The target is a DUF4286 domain-containing protein from an unclassified member of the Bacteroidota. The binder is an antibody Fv, a heavy and a light variable domain, with each chain numbered sequentially from its first residue.

Target sequence: MYIYNVTIKIDKSIEEEWLKWMNTEHIQEVIGTGLFHDYSFMELLEPQDEDGRTFVVQYYTNSLDKYNEYSTQHAMALRDKGIEKFGQQFVAFRTLLKKHI
Starting antibody, the first baseline: VH: DVQLQESGPSLVKPSQTLSLTCSVTGDSVAHMAWSWIRKFPGNRLEYMGYVPFNENPYYNPSLKSRISITRDTSKNQYYLDLNSVTTEDTATYYCANYIVGYWGQGTLVTVSA VL: DIVLTQSPATLSVTPGNSVSLSCRASQSVSSNLHWYQQKSHESPRLLIKYASYLESGIPSRFRGRGRGTRFRLSINSVETEDFGMYFCQQDYKRPYTFGGGTKLEIK

Predicted starting complex, target first:
């Protein structure tokens, strides 16, 4: 199983709007591609960050081909929507994980 | 191969509820987001909404108080309910996946007294 | 709501000639614009996703381009099977909307 892992640090000023957007729109759009069969959405509690909160969203797939389709065909368009809405008020770090156990 | 097939009544009276079923083969309704789209006379298309696998549906605000999209994973089906229909709801109704690459064949529903 | 305006409403072409169809958005949709074909008595078929990515199984004579508010679908050397309706659709901002369509017909 493969995990598309996105770690996001957000400014305090956008917390309410960003959380609403994630839960009601963005995650739905990523899942709506049909390329991931489940997700988890979590907050990083340690270490604590003085000026922002850090979240992790994980999207699960059993197919590297499905991840590659997402990465090459969908990811830029969906990332652009977030950048258009929130600008530089968040940063994201993206990794692909393979589950060993 | 994913295949979608709409079923339901072809004629509905004003003020009644329009109820349609989409039967899906080749994939599970639990694993993807599934949508309803309608085409009015005169070739106008409207995206009605979708139900994702987490069951938090999105509805077009123009239909929000009247529309419900639900699923039954045991039957591999998802459903459209549109309440309080009028003649303006006469259209061909399509089921489709969320990123719309697969469409059902469509079913014409006429709303007439 | 984001309005998508397609032009021309009808386009008459002799097979073998090339055409270009326009879709204009009332506000930016970035690259979140898709093109569909619908022939008589058939369901719509996805041709181009995200402005420029050709859907699997669609002939290479179809090409999409654009970003923001202006988009075009090009068909090089139109074939008789290409006649029908063409719709653009945006999924950038809810509610998602379709254009009014361009009818491609034989001259």
């Amino acid at each position: 199983m493969y995990i598309y892992n996105v770690t996001i640090k957000i400014d305090k000023s956008i917390e309410e709007e960003w959380l609403k957007w994630m839960n009601t729109e963005h995650i739905q759009e990523v899942i709506g591609t049909g390329l991931f069969h489940d997700y988890s959405f979590m907050e990083l509690l340690e270490p604590q960050d003085e000026d922002g909160r850090t979240f992790v969203v994980q999207y699960y797939t059993n197919s590297l081909d499905k991840y590659n389709e997402y990465s090459t065909q969908h990811a830029m368009a969906l990332r652009d929507k977030g950048i258009e809405k929130f600008g530089q008020q968040f940063v994201a770090f993206r990794t692909l994980l393979k589950k060993h156990i | 191969d994913v295949q979608l097939q709409e079923s339901g009544p072809s004629l509905v009276k004003p003020s009644q509820t329009l109820s349609l079923t989409c039967s899906v083969t080749g994939d599970s309704v639990a694993h993807m987001a599934w949508s309803w789209i309608r085409k009015f006379p005169g070739n106008r298309l409207e995206y009605m909404g979708y139900v994702p696998f987490n069951e938090n549906p999105y509805y077009n605000p123009s239909l929000k108080s009247r529309i419900s999209i639900t699923r039954d994973t045991s039957k591999n089906q998802y459903y459209l309910d549109l309440n309080s229909v009028t003649t303006e709801d006469t259209a061909t109704y399509y089921c489709a996946n969320y990123i719309v690459g697969y469409w059902g064949q469509g079913t014409l529903v006429t709303v007439s007294a | 709501d984001i309005v998508l305006t397609q032009s021309p409403a009808t386009l008459s072409v002799t097979p073998g000639n090339s055409v270009s169809l326009s879709c204009r958005a009332s506000q930016s949709v970035s690259s979140n614009l898709h093109w569909y074909q619908q022939k008589s008595h058939e369901s719509p078929r996805l041709l181009i996703k995200y402005a420029s990515y050709l859907e699997s199984g669609i002939p290479s004579r179809f090409r999409g381009r654009g970003r923001g508010t202006r988009f075009r679908l090009s068909i090089n050397s139109v074939e008789t099977e290409d006649f029908g309706m063409y719709f653009c659709q945006q999924d950038y901002k809810r509610p998602y909307t379709f254009g009014g369509g361009t009818k491609l017909e034989i001259k």

The structures of the complex and the verdicts on binding alike are computed, read from predicted models and the apparent quality of their interfaces; nothing here was measured.

In the event of light Arg94→Leu, affinity for the target will probably decrease. In the baseline, Arg94 in CDR-L3 uses its side chain to hydrogen-bond the backbone of target Thr24 and lies against target Glu25. The model finds no dependable position for Leu94. A likely reason is that leucine can neither make that hydrogen bond nor offer a positive charge to Glu25. The starting antibody remains the baseline.

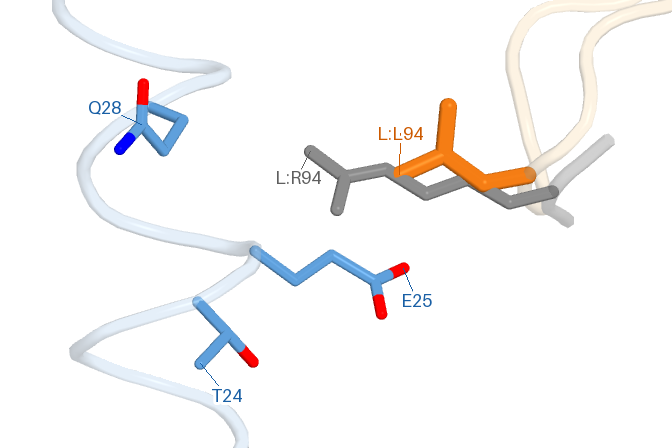
Light Arg94→Leu laid onto the earlier design's pose, near target Thr24, Glu25 and Gln28, with the old side chain gray, the new one orange and the target blue. The close-ups each come from a single predicted structure, whose polar contacts are dashed; only those that persist from model to model count as bonds in the text.

Swap in heavy Asn54→Leu and the binder ends up, by prediction, a weaker binder. Asn54, in CDR-H2, hydrogen-bonds target Gln28 and Tyr39 in the baseline. Where Leu54 would sit is unclear, but its side chain has no polar group with which to replace those bonds, which probably accounts for the loss. The baseline does not change.

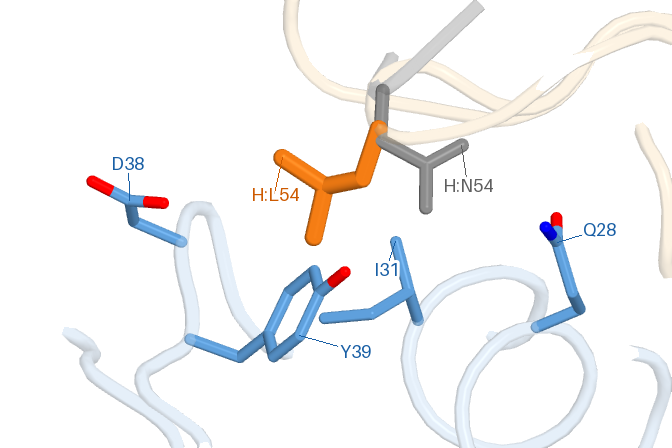
Heavy Asn54→Leu laid onto the earlier design's pose, near target Gln28, Ile31, Asp38 and Tyr39.

Binding affinity following heavy Met32→Arg + heavy Phe53→Tyr + light Asp91→Glu turns out lower in the prediction. In the baseline, Met32 in CDR-H1 rests on target Gly34, Phe53 in CDR-H2 covers target Ile31, His37, Asp38 and Tyr39, and Asp91 in CDR-L3 hydrogen-bonds target Lys81 through its backbone. None of the three replacements is placed reliably. Putting a charged arginine where methionine made a nonpolar contact may hurt, but the mutations cannot be judged separately. The baseline stands.

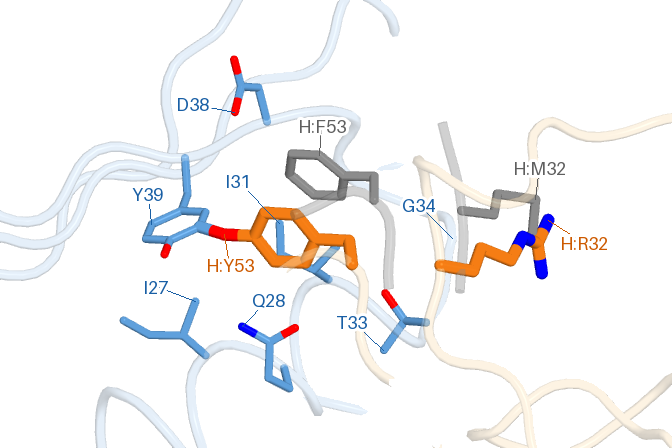
Heavy Phe53→Tyr and Met32→Arg, with target Ile27, Gln28, Ile31, Thr33, Gly34, Asp38 and Tyr39.

Following heavy Tyr98→Gln + light Asn32→Leu + light Tyr50→Phe, this binder will, the model suggests, bind the target less tightly. Heavy Tyr98, in CDR-H3, lies against target Glu29 and Gly32. Light Asn32, in CDR-L1, only grazes target Ala77 and Lys81. Light Tyr50, in CDR-L2, covers target Gln73, His74 and Ala77 and hydrogen-bonds His74. The new contacts cannot be read with any trust. Phenylalanine lacks the hydroxyl of Tyr50 and glutamine lacks the ring of Tyr98, so either change could contribute. The baseline is kept.

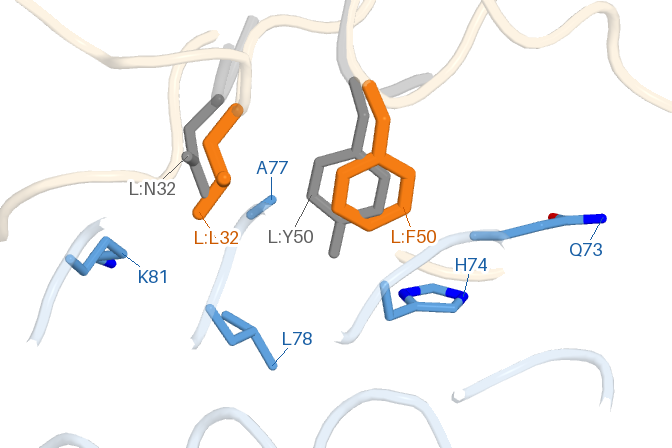
Light Tyr50→Phe and Asn32→Leu laid onto the earlier design's pose, near target Gln73, His74, Ala77, Leu78 and Lys81.

The way I see it, heavy Ile99→Thr + light Ser30→Thr + light Tyr50→Phe is a predicted loss for binding. Ile99, in CDR-H3, sits on target Thr33 and His74; Ser30, in CDR-L1, brushes target Asp80; and light Tyr50 has the role just described. The modelled positions of all three new residues are doubtful. Threonine is smaller and less greasy than isoleucine, which may weaken the contact at Thr33 and His74, though the loss belongs to the set. The baseline holds.

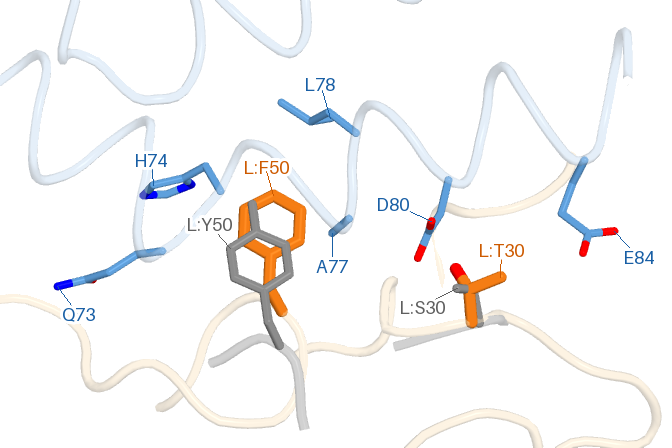
Light Tyr50→Phe and Ser30→Thr, with target Gln73, His74, Ala77, Leu78, Asp80 and Glu84.

Against the baseline, heavy Ile99→Asn + light Ser31→Asn + light Arg94→Lys is predicted to leave the binder a poorer binder. Ile99 and Arg94 make the contacts already described, while Ser31 in CDR-L1 barely reaches target Ala77. The model does not fix where the replacements go. Polar asparagine is a poor stand-in for nonpolar Ile99, a plausible part of the cost. Lysine keeps the positive charge of Arg94, so charge alone does not explain the result. The baseline is unchanged.

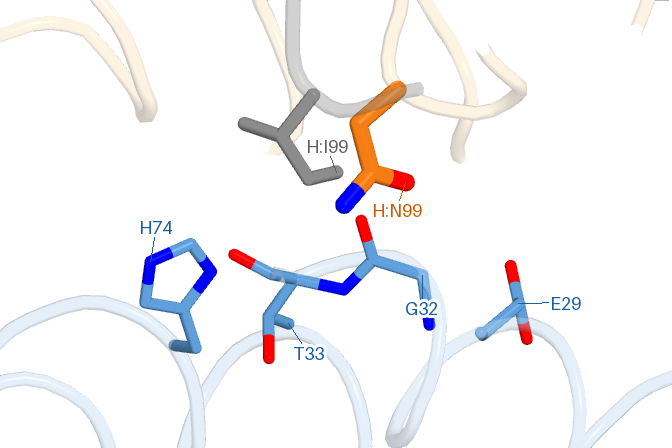
Heavy Ile99→Asn, with target Glu29, Gly32, Thr33 and His74.

In the event of light Tyr50→Leu, affinity for the target will probably decrease. This mutation stands alone, so the predicted loss is its own. Tyr50 covers target Gln73, His74 and Ala77 and hydrogen-bonds His74; the location of Leu50 is uncertain. Leucine offers neither an aromatic ring nor a hydroxyl, which fits the outcome. The baseline stays.

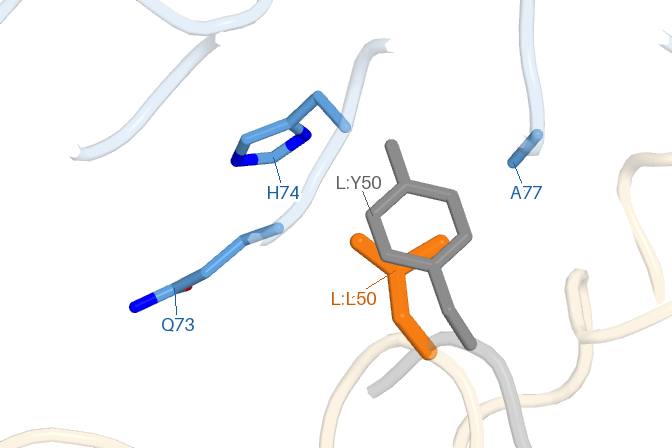
Light Tyr50→Leu, with target Gln73, His74 and Ala77.

Swap in heavy Pro52→Arg + heavy Tyr98→Leu + light Ser30→Arg and the binder ends up, by prediction, a weaker binder. Pro52, in CDR-H2, sits on target Gln28; Tyr98 lies on Glu29 and Gly32; Ser30 just touches Asp80. No replacement has a trustworthy placement. Arginine is far bulkier than proline and may not fit against Gln28, but the three changes cannot be untangled. The same baseline carries on.

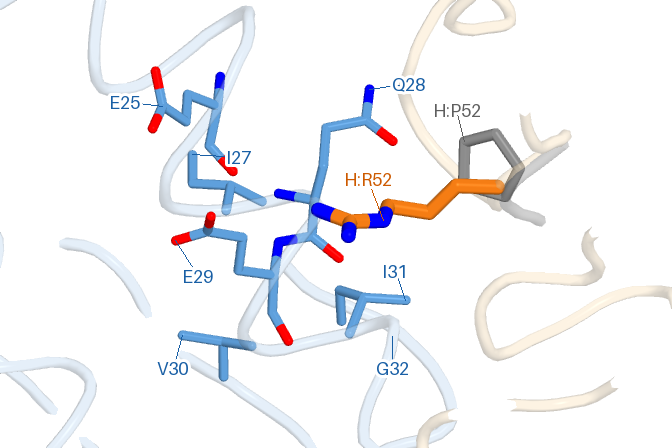
Heavy Pro52→Arg laid onto the earlier design's pose, near target Glu25, Ile27, Gln28, Glu29, Val30, Ile31 and Gly32.

Binding affinity following light Asp91→Ser turns out higher in the prediction. The hydrogen bond to target Lys81 comes from the backbone at position 91, and it survives the change of side chain. Light Asn32 gains a side-chain hydrogen bond to the backbone of Ala77. Against that, heavy Ile99 no longer touches Thr33, light Tyr50 no longer touches Gln73, and light Arg94 gives up its bond to the Thr24 backbone. This mixed exchange does not really explain the gain. Ser91 is carried forward in the new baseline.

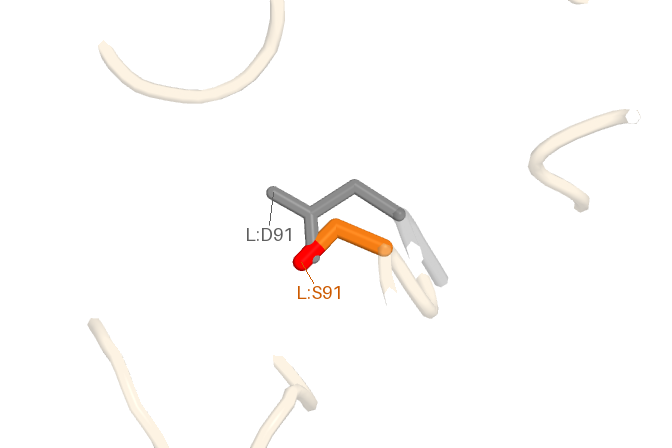
Light Asp91→Ser; no target residue lies close enough to be drawn.

Following heavy Asn54→Phe + light Tyr53→Gln, this binder will, the model suggests, bind the target far less tightly. In the new baseline, Asn54 merely skims target Gln28 and Tyr39, while Tyr53 in CDR-L2 hydrogen-bonds the backbone of target Thr72 with its side chain and lies on Gln73. Neither replacement can be located well. Phenylalanine puts a large nonpolar ring where a small polar group sat, which may be costly, though the pair shares the blame. The Ser91 design remains the baseline.

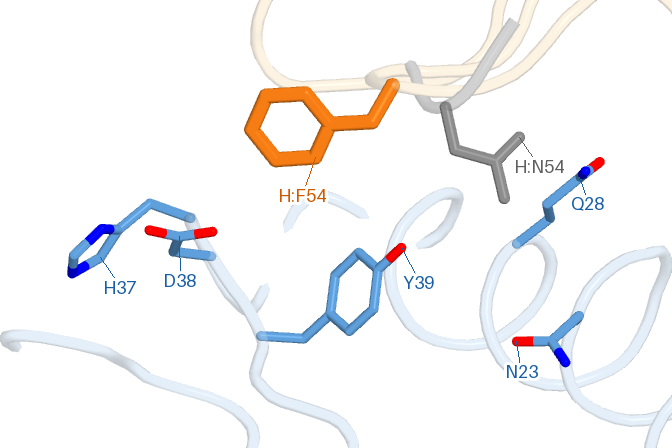
Heavy Asn54→Phe, with target Asn23, Gln28, His37, Asp38 and Tyr39.

The way I see it, heavy Tyr50→Phe + light Tyr50→Phe is a predicted loss for binding. Heavy Tyr50, in CDR-H2, shifts from grazing target Thr24 and Glu25 to grazing Gln28, and light Phe50 still covers His74 and Ala77. Light Arg94 gains hydrogen bonds to Gln28 and the Thr24 backbone, and light Tyr96 in CDR-L3 gains one to Glu29. However, Arg94 loses its salt bridge with Glu25, and heavy Ile99 leaves Glu29. The lost charge pairing may outweigh the new bonds. The baseline is retained.

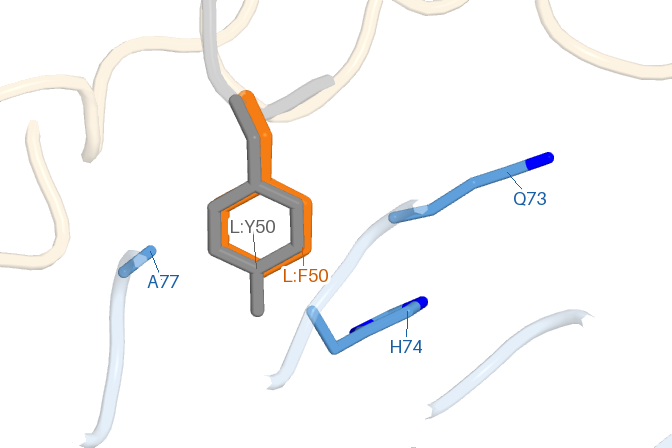
Light Tyr50→Phe, with target Gln73, His74 and Ala77.

Against the baseline, heavy Tyr98→His + light Tyr53→Asp + light Arg94→Ile is predicted to leave the binder a much poorer binder. Tyr98 lies on target Gln28 and Glu29, Tyr53 bonds the Thr72 backbone and covers Gln73, and Arg94 forms a salt bridge with Glu25. The new side chains cannot be placed with assurance. Uncharged isoleucine cannot keep that salt bridge, a probable share of the large loss. The baseline stands.

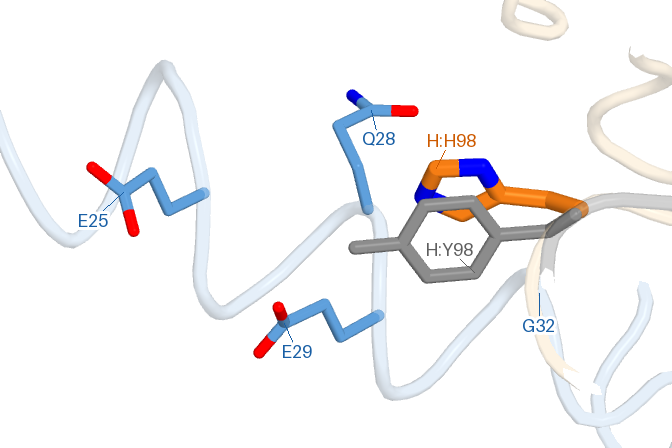
Heavy Tyr98→His, with target Glu25, Gln28, Glu29 and Gly32.

In the event of heavy Phe53→His + light Ser31→Arg + light Tyr92→Trp, affinity for the target will probably increase. His53 keeps the contacts with target Ile31 and Tyr39 and adds Ile27 and Gln28. Arg31 covers Met76 and Ala77 and forms a salt bridge with Asp80, where serine only grazed Ala77. In CDR-L3, Trp92 keeps Lys81 and Glu84, adds Asp80 and contributes a backbone hydrogen bond to Lys81. Heavy Tyr50 and light Tyr96 also gain hydrogen bonds, to Gln28 and Glu29, and light Tyr50 regains Gln73. The opposite charges of Arg31 and Asp80 plausibly help, but the gain belongs to the trio. All three mutations join the baseline.

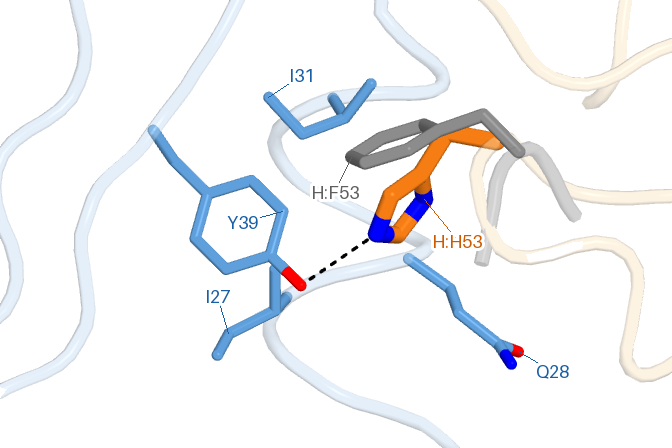
Heavy Phe53→His, with target Ile27, Gln28, Ile31 and Tyr39.

Swap in heavy Tyr98→Ser + light Tyr53→His and the binder ends up, by prediction, a weaker binder. Ser98 trades the contact with target Glu29 and Gly32 for a side-chain hydrogen bond to the Gly32 backbone. His53 stays on Gln73, and light Lys49, a framework residue, gains contact and a hydrogen bond with His74. Serine is much smaller than tyrosine, so lost surface at position 98 is a reasonable suspect. The baseline is not replaced.

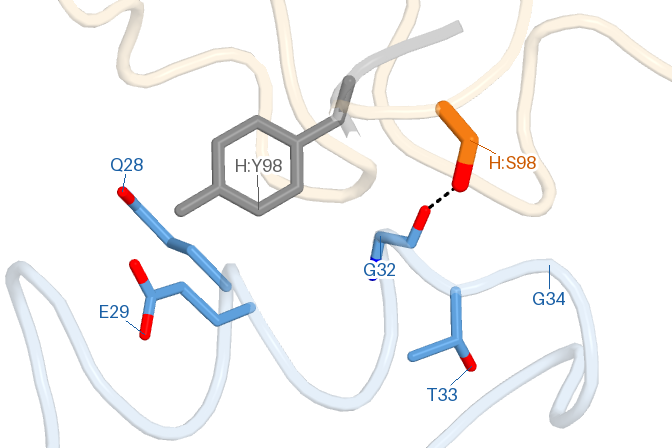
Heavy Tyr98→Ser, with target Gln28, Glu29, Gly32, Thr33 and Gly34.

Binding affinity following heavy Tyr98→Phe + light Arg31→Ser + light Trp92→Phe turns out about unchanged in the prediction. Phe98 keeps target Glu29 and Gly32. Phe92 keeps Lys81, Glu84 and the backbone hydrogen bond but leaves Asp80. Ser31 gives up the salt bridge with Asp80 and only skims Ala77. Both phenylalanines preserve an aromatic ring, which may be why they are tolerated; why losing the salt bridge shows no net cost is not clear from the contacts. None of the three is adopted.

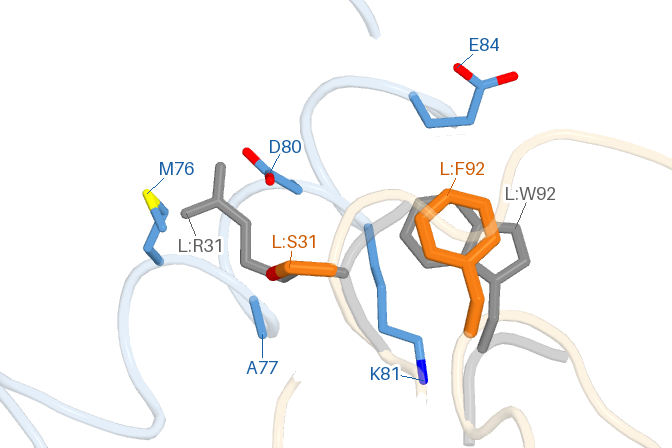
Light Trp92→Phe and Arg31→Ser, with target Met76, Ala77, Asp80, Lys81 and Glu84.

Following heavy Asn56→Gln + light Tyr53→Ile, this binder will, the model suggests, bind the target more tightly. Gln56, in CDR-H2, makes a backbone hydrogen bond to target Gln28, which Asn56 barely met. Ile53 still covers Gln73, and heavy Ile99 regains Thr33, while light Lys49 loses its salt bridge with Glu69. The firmer hold on Gln28 may help, but the two mutations are not separated. Both enter the baseline.

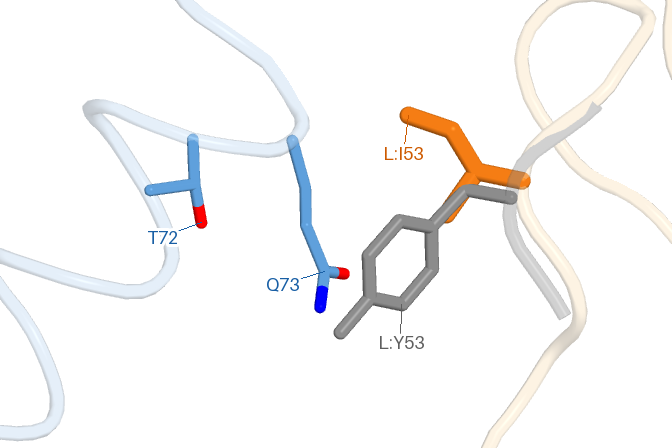
Light Tyr53→Ile, with target Thr72 and Gln73.

The way I see it, light Ser30→Arg + light Arg31→Lys is a large predicted loss for binding. Ser30 had hydrogen-bonded target Asp80; Arg30 instead forms a salt bridge with Glu84. Lys31 has no lasting contact, whereas Arg31 had paired with Asp80 and covered Met76 and Ala77. Light Arg67, in the framework, also drops its salt bridge with Asp80, and heavy His53 leaves Ile27 and Gln28. Asp80, a negative charge, is thus left without these partners, a likely reason for the drop. The baseline keeps Ser30 and Arg31.

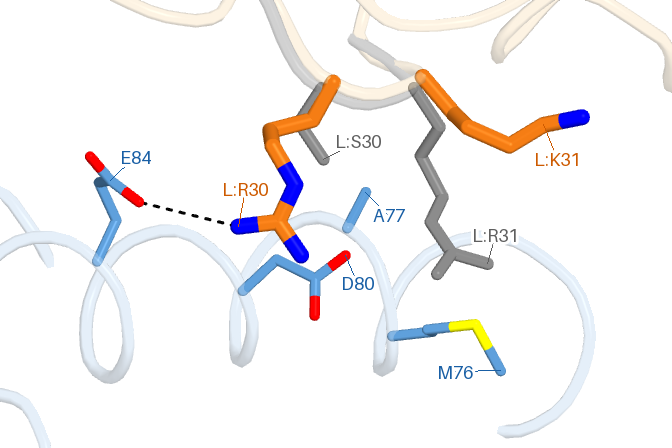
Light Arg31→Lys and Ser30→Arg, with target Met76, Ala77, Asp80 and Glu84.

Against the baseline, heavy Pro52→Ala + heavy Pro57→Thr + heavy Val100→Leu is predicted to leave the binder a better binder. Ala52 still rests on target Gln28. Positions 57, in CDR-H2, and 100, in CDR-H3, have no lasting target contact before or after. Around them, heavy Tyr50 now lies on Gln28, and Gln56 swaps its backbone hydrogen bond to Gln28 for a side-chain one, while Ile99 leaves Thr33 again. The contacts hardly account for the gain, and nothing shows which mutation matters. All three are kept.

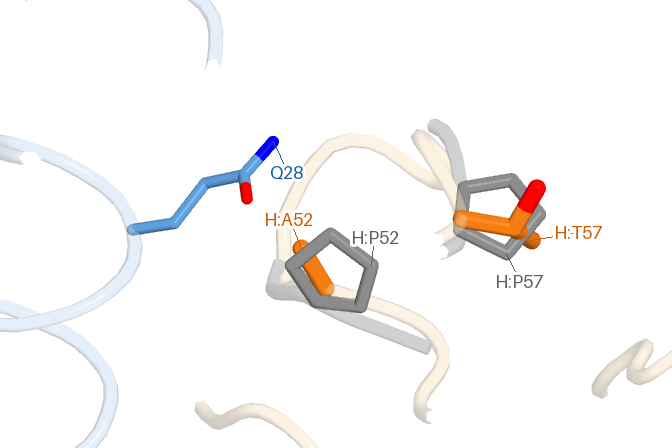
Heavy Pro52→Ala and Pro57→Thr, with target Gln28.

This last mutant is the best design overall, predicted to bind far better than the starting antibody. It carries heavy Pro52→Ala, Phe53→His, Asn56→Gln, Pro57→Thr and Val100→Leu, and light Ser31→Arg, Tyr53→Ile, Asp91→Ser and Tyr92→Trp.

Final antibody: VH: DVQLQESGPSLVKPSQTLSLTCSVTGDSVAHMAWSWIRKFPGNRLEYMGYVAHNEQTYYNPSLKSRISITRDTSKNQYYLDLNSVTTEDTATYYCANYILGYWGQGTLVTVSA VL: DIVLTQSPATLSVTPGNSVSLSCRASQSVSRNLHWYQQKSHESPRLLIKYASILESGIPSRFRGRGRGTRFRLSINSVETEDFGMYFCQQSWKRPYTFGGGTKLEIK

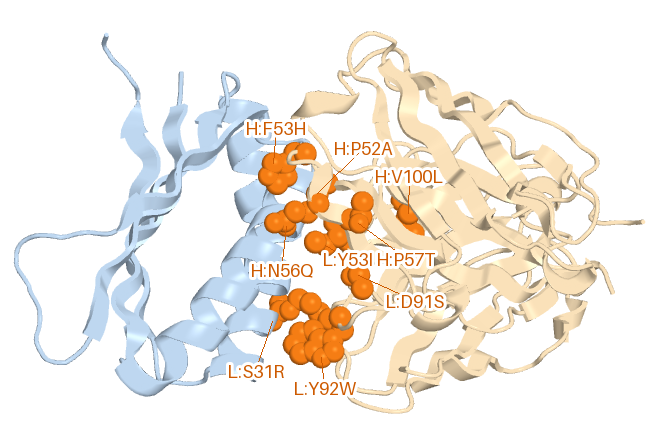
The whole final complex, target pale blue and binder pale orange, with the side chains that differ from the start as orange spheres.

What this target wants, as far as the predictions show, is a heavy chain that grips Gln28 and its neighbors and a light chain that follows the stretch from Gln73 to Glu84. The clearest lessons come from mutations tried alone. At light 94 the predictions favor arginine, which can meet both Glu25 and the Thr24 backbone; leucine loses alone, and lysine and isoleucine lose in company. At light 50 they favor tyrosine against His74 and Ala77; leucine loses alone, and phenylalanine appears only in losing sets. At heavy 54 they favor polar asparagine over leucine, and phenylalanine fares badly in a pair. At light 91 serine beats aspartate, with the backbone holding Lys81 either way.

The rest is less certain, because those mutations came in groups. Heavy 98 seems to want a large aromatic side chain against Glu29 and Gly32: phenylalanine is tolerated, while glutamine, leucine, histidine and serine all sit in losing sets. Heavy 99 appears to prefer nonpolar isoleucine to threonine or asparagine. Near Gln28, small alanine at heavy 52, histidine at 53 and glutamine at 56 belong to winning sets, whereas arginine at 52 does not. On the light chain, isoleucine at 53 suits Gln73 in a winning pair, while glutamine, aspartate and histidine there accompany losses. An aromatic residue at 92 fits beside Lys81 and Glu84, with tryptophan and phenylalanine hard to tell apart.

Asp80 welcomes hydrogen bonds and positive charge, but the details matter. The predictions favor serine at light 30 with arginine at 31, and turn sharply against arginine at 30 with lysine at 31. Even so, a set that returned position 31 to serine came out level, so the worth of Arg31 by itself remains open. Above all, the predictions advise against trading away the polar or charged groups that meet Gln28, Glu25 and His74 for plain greasy ones.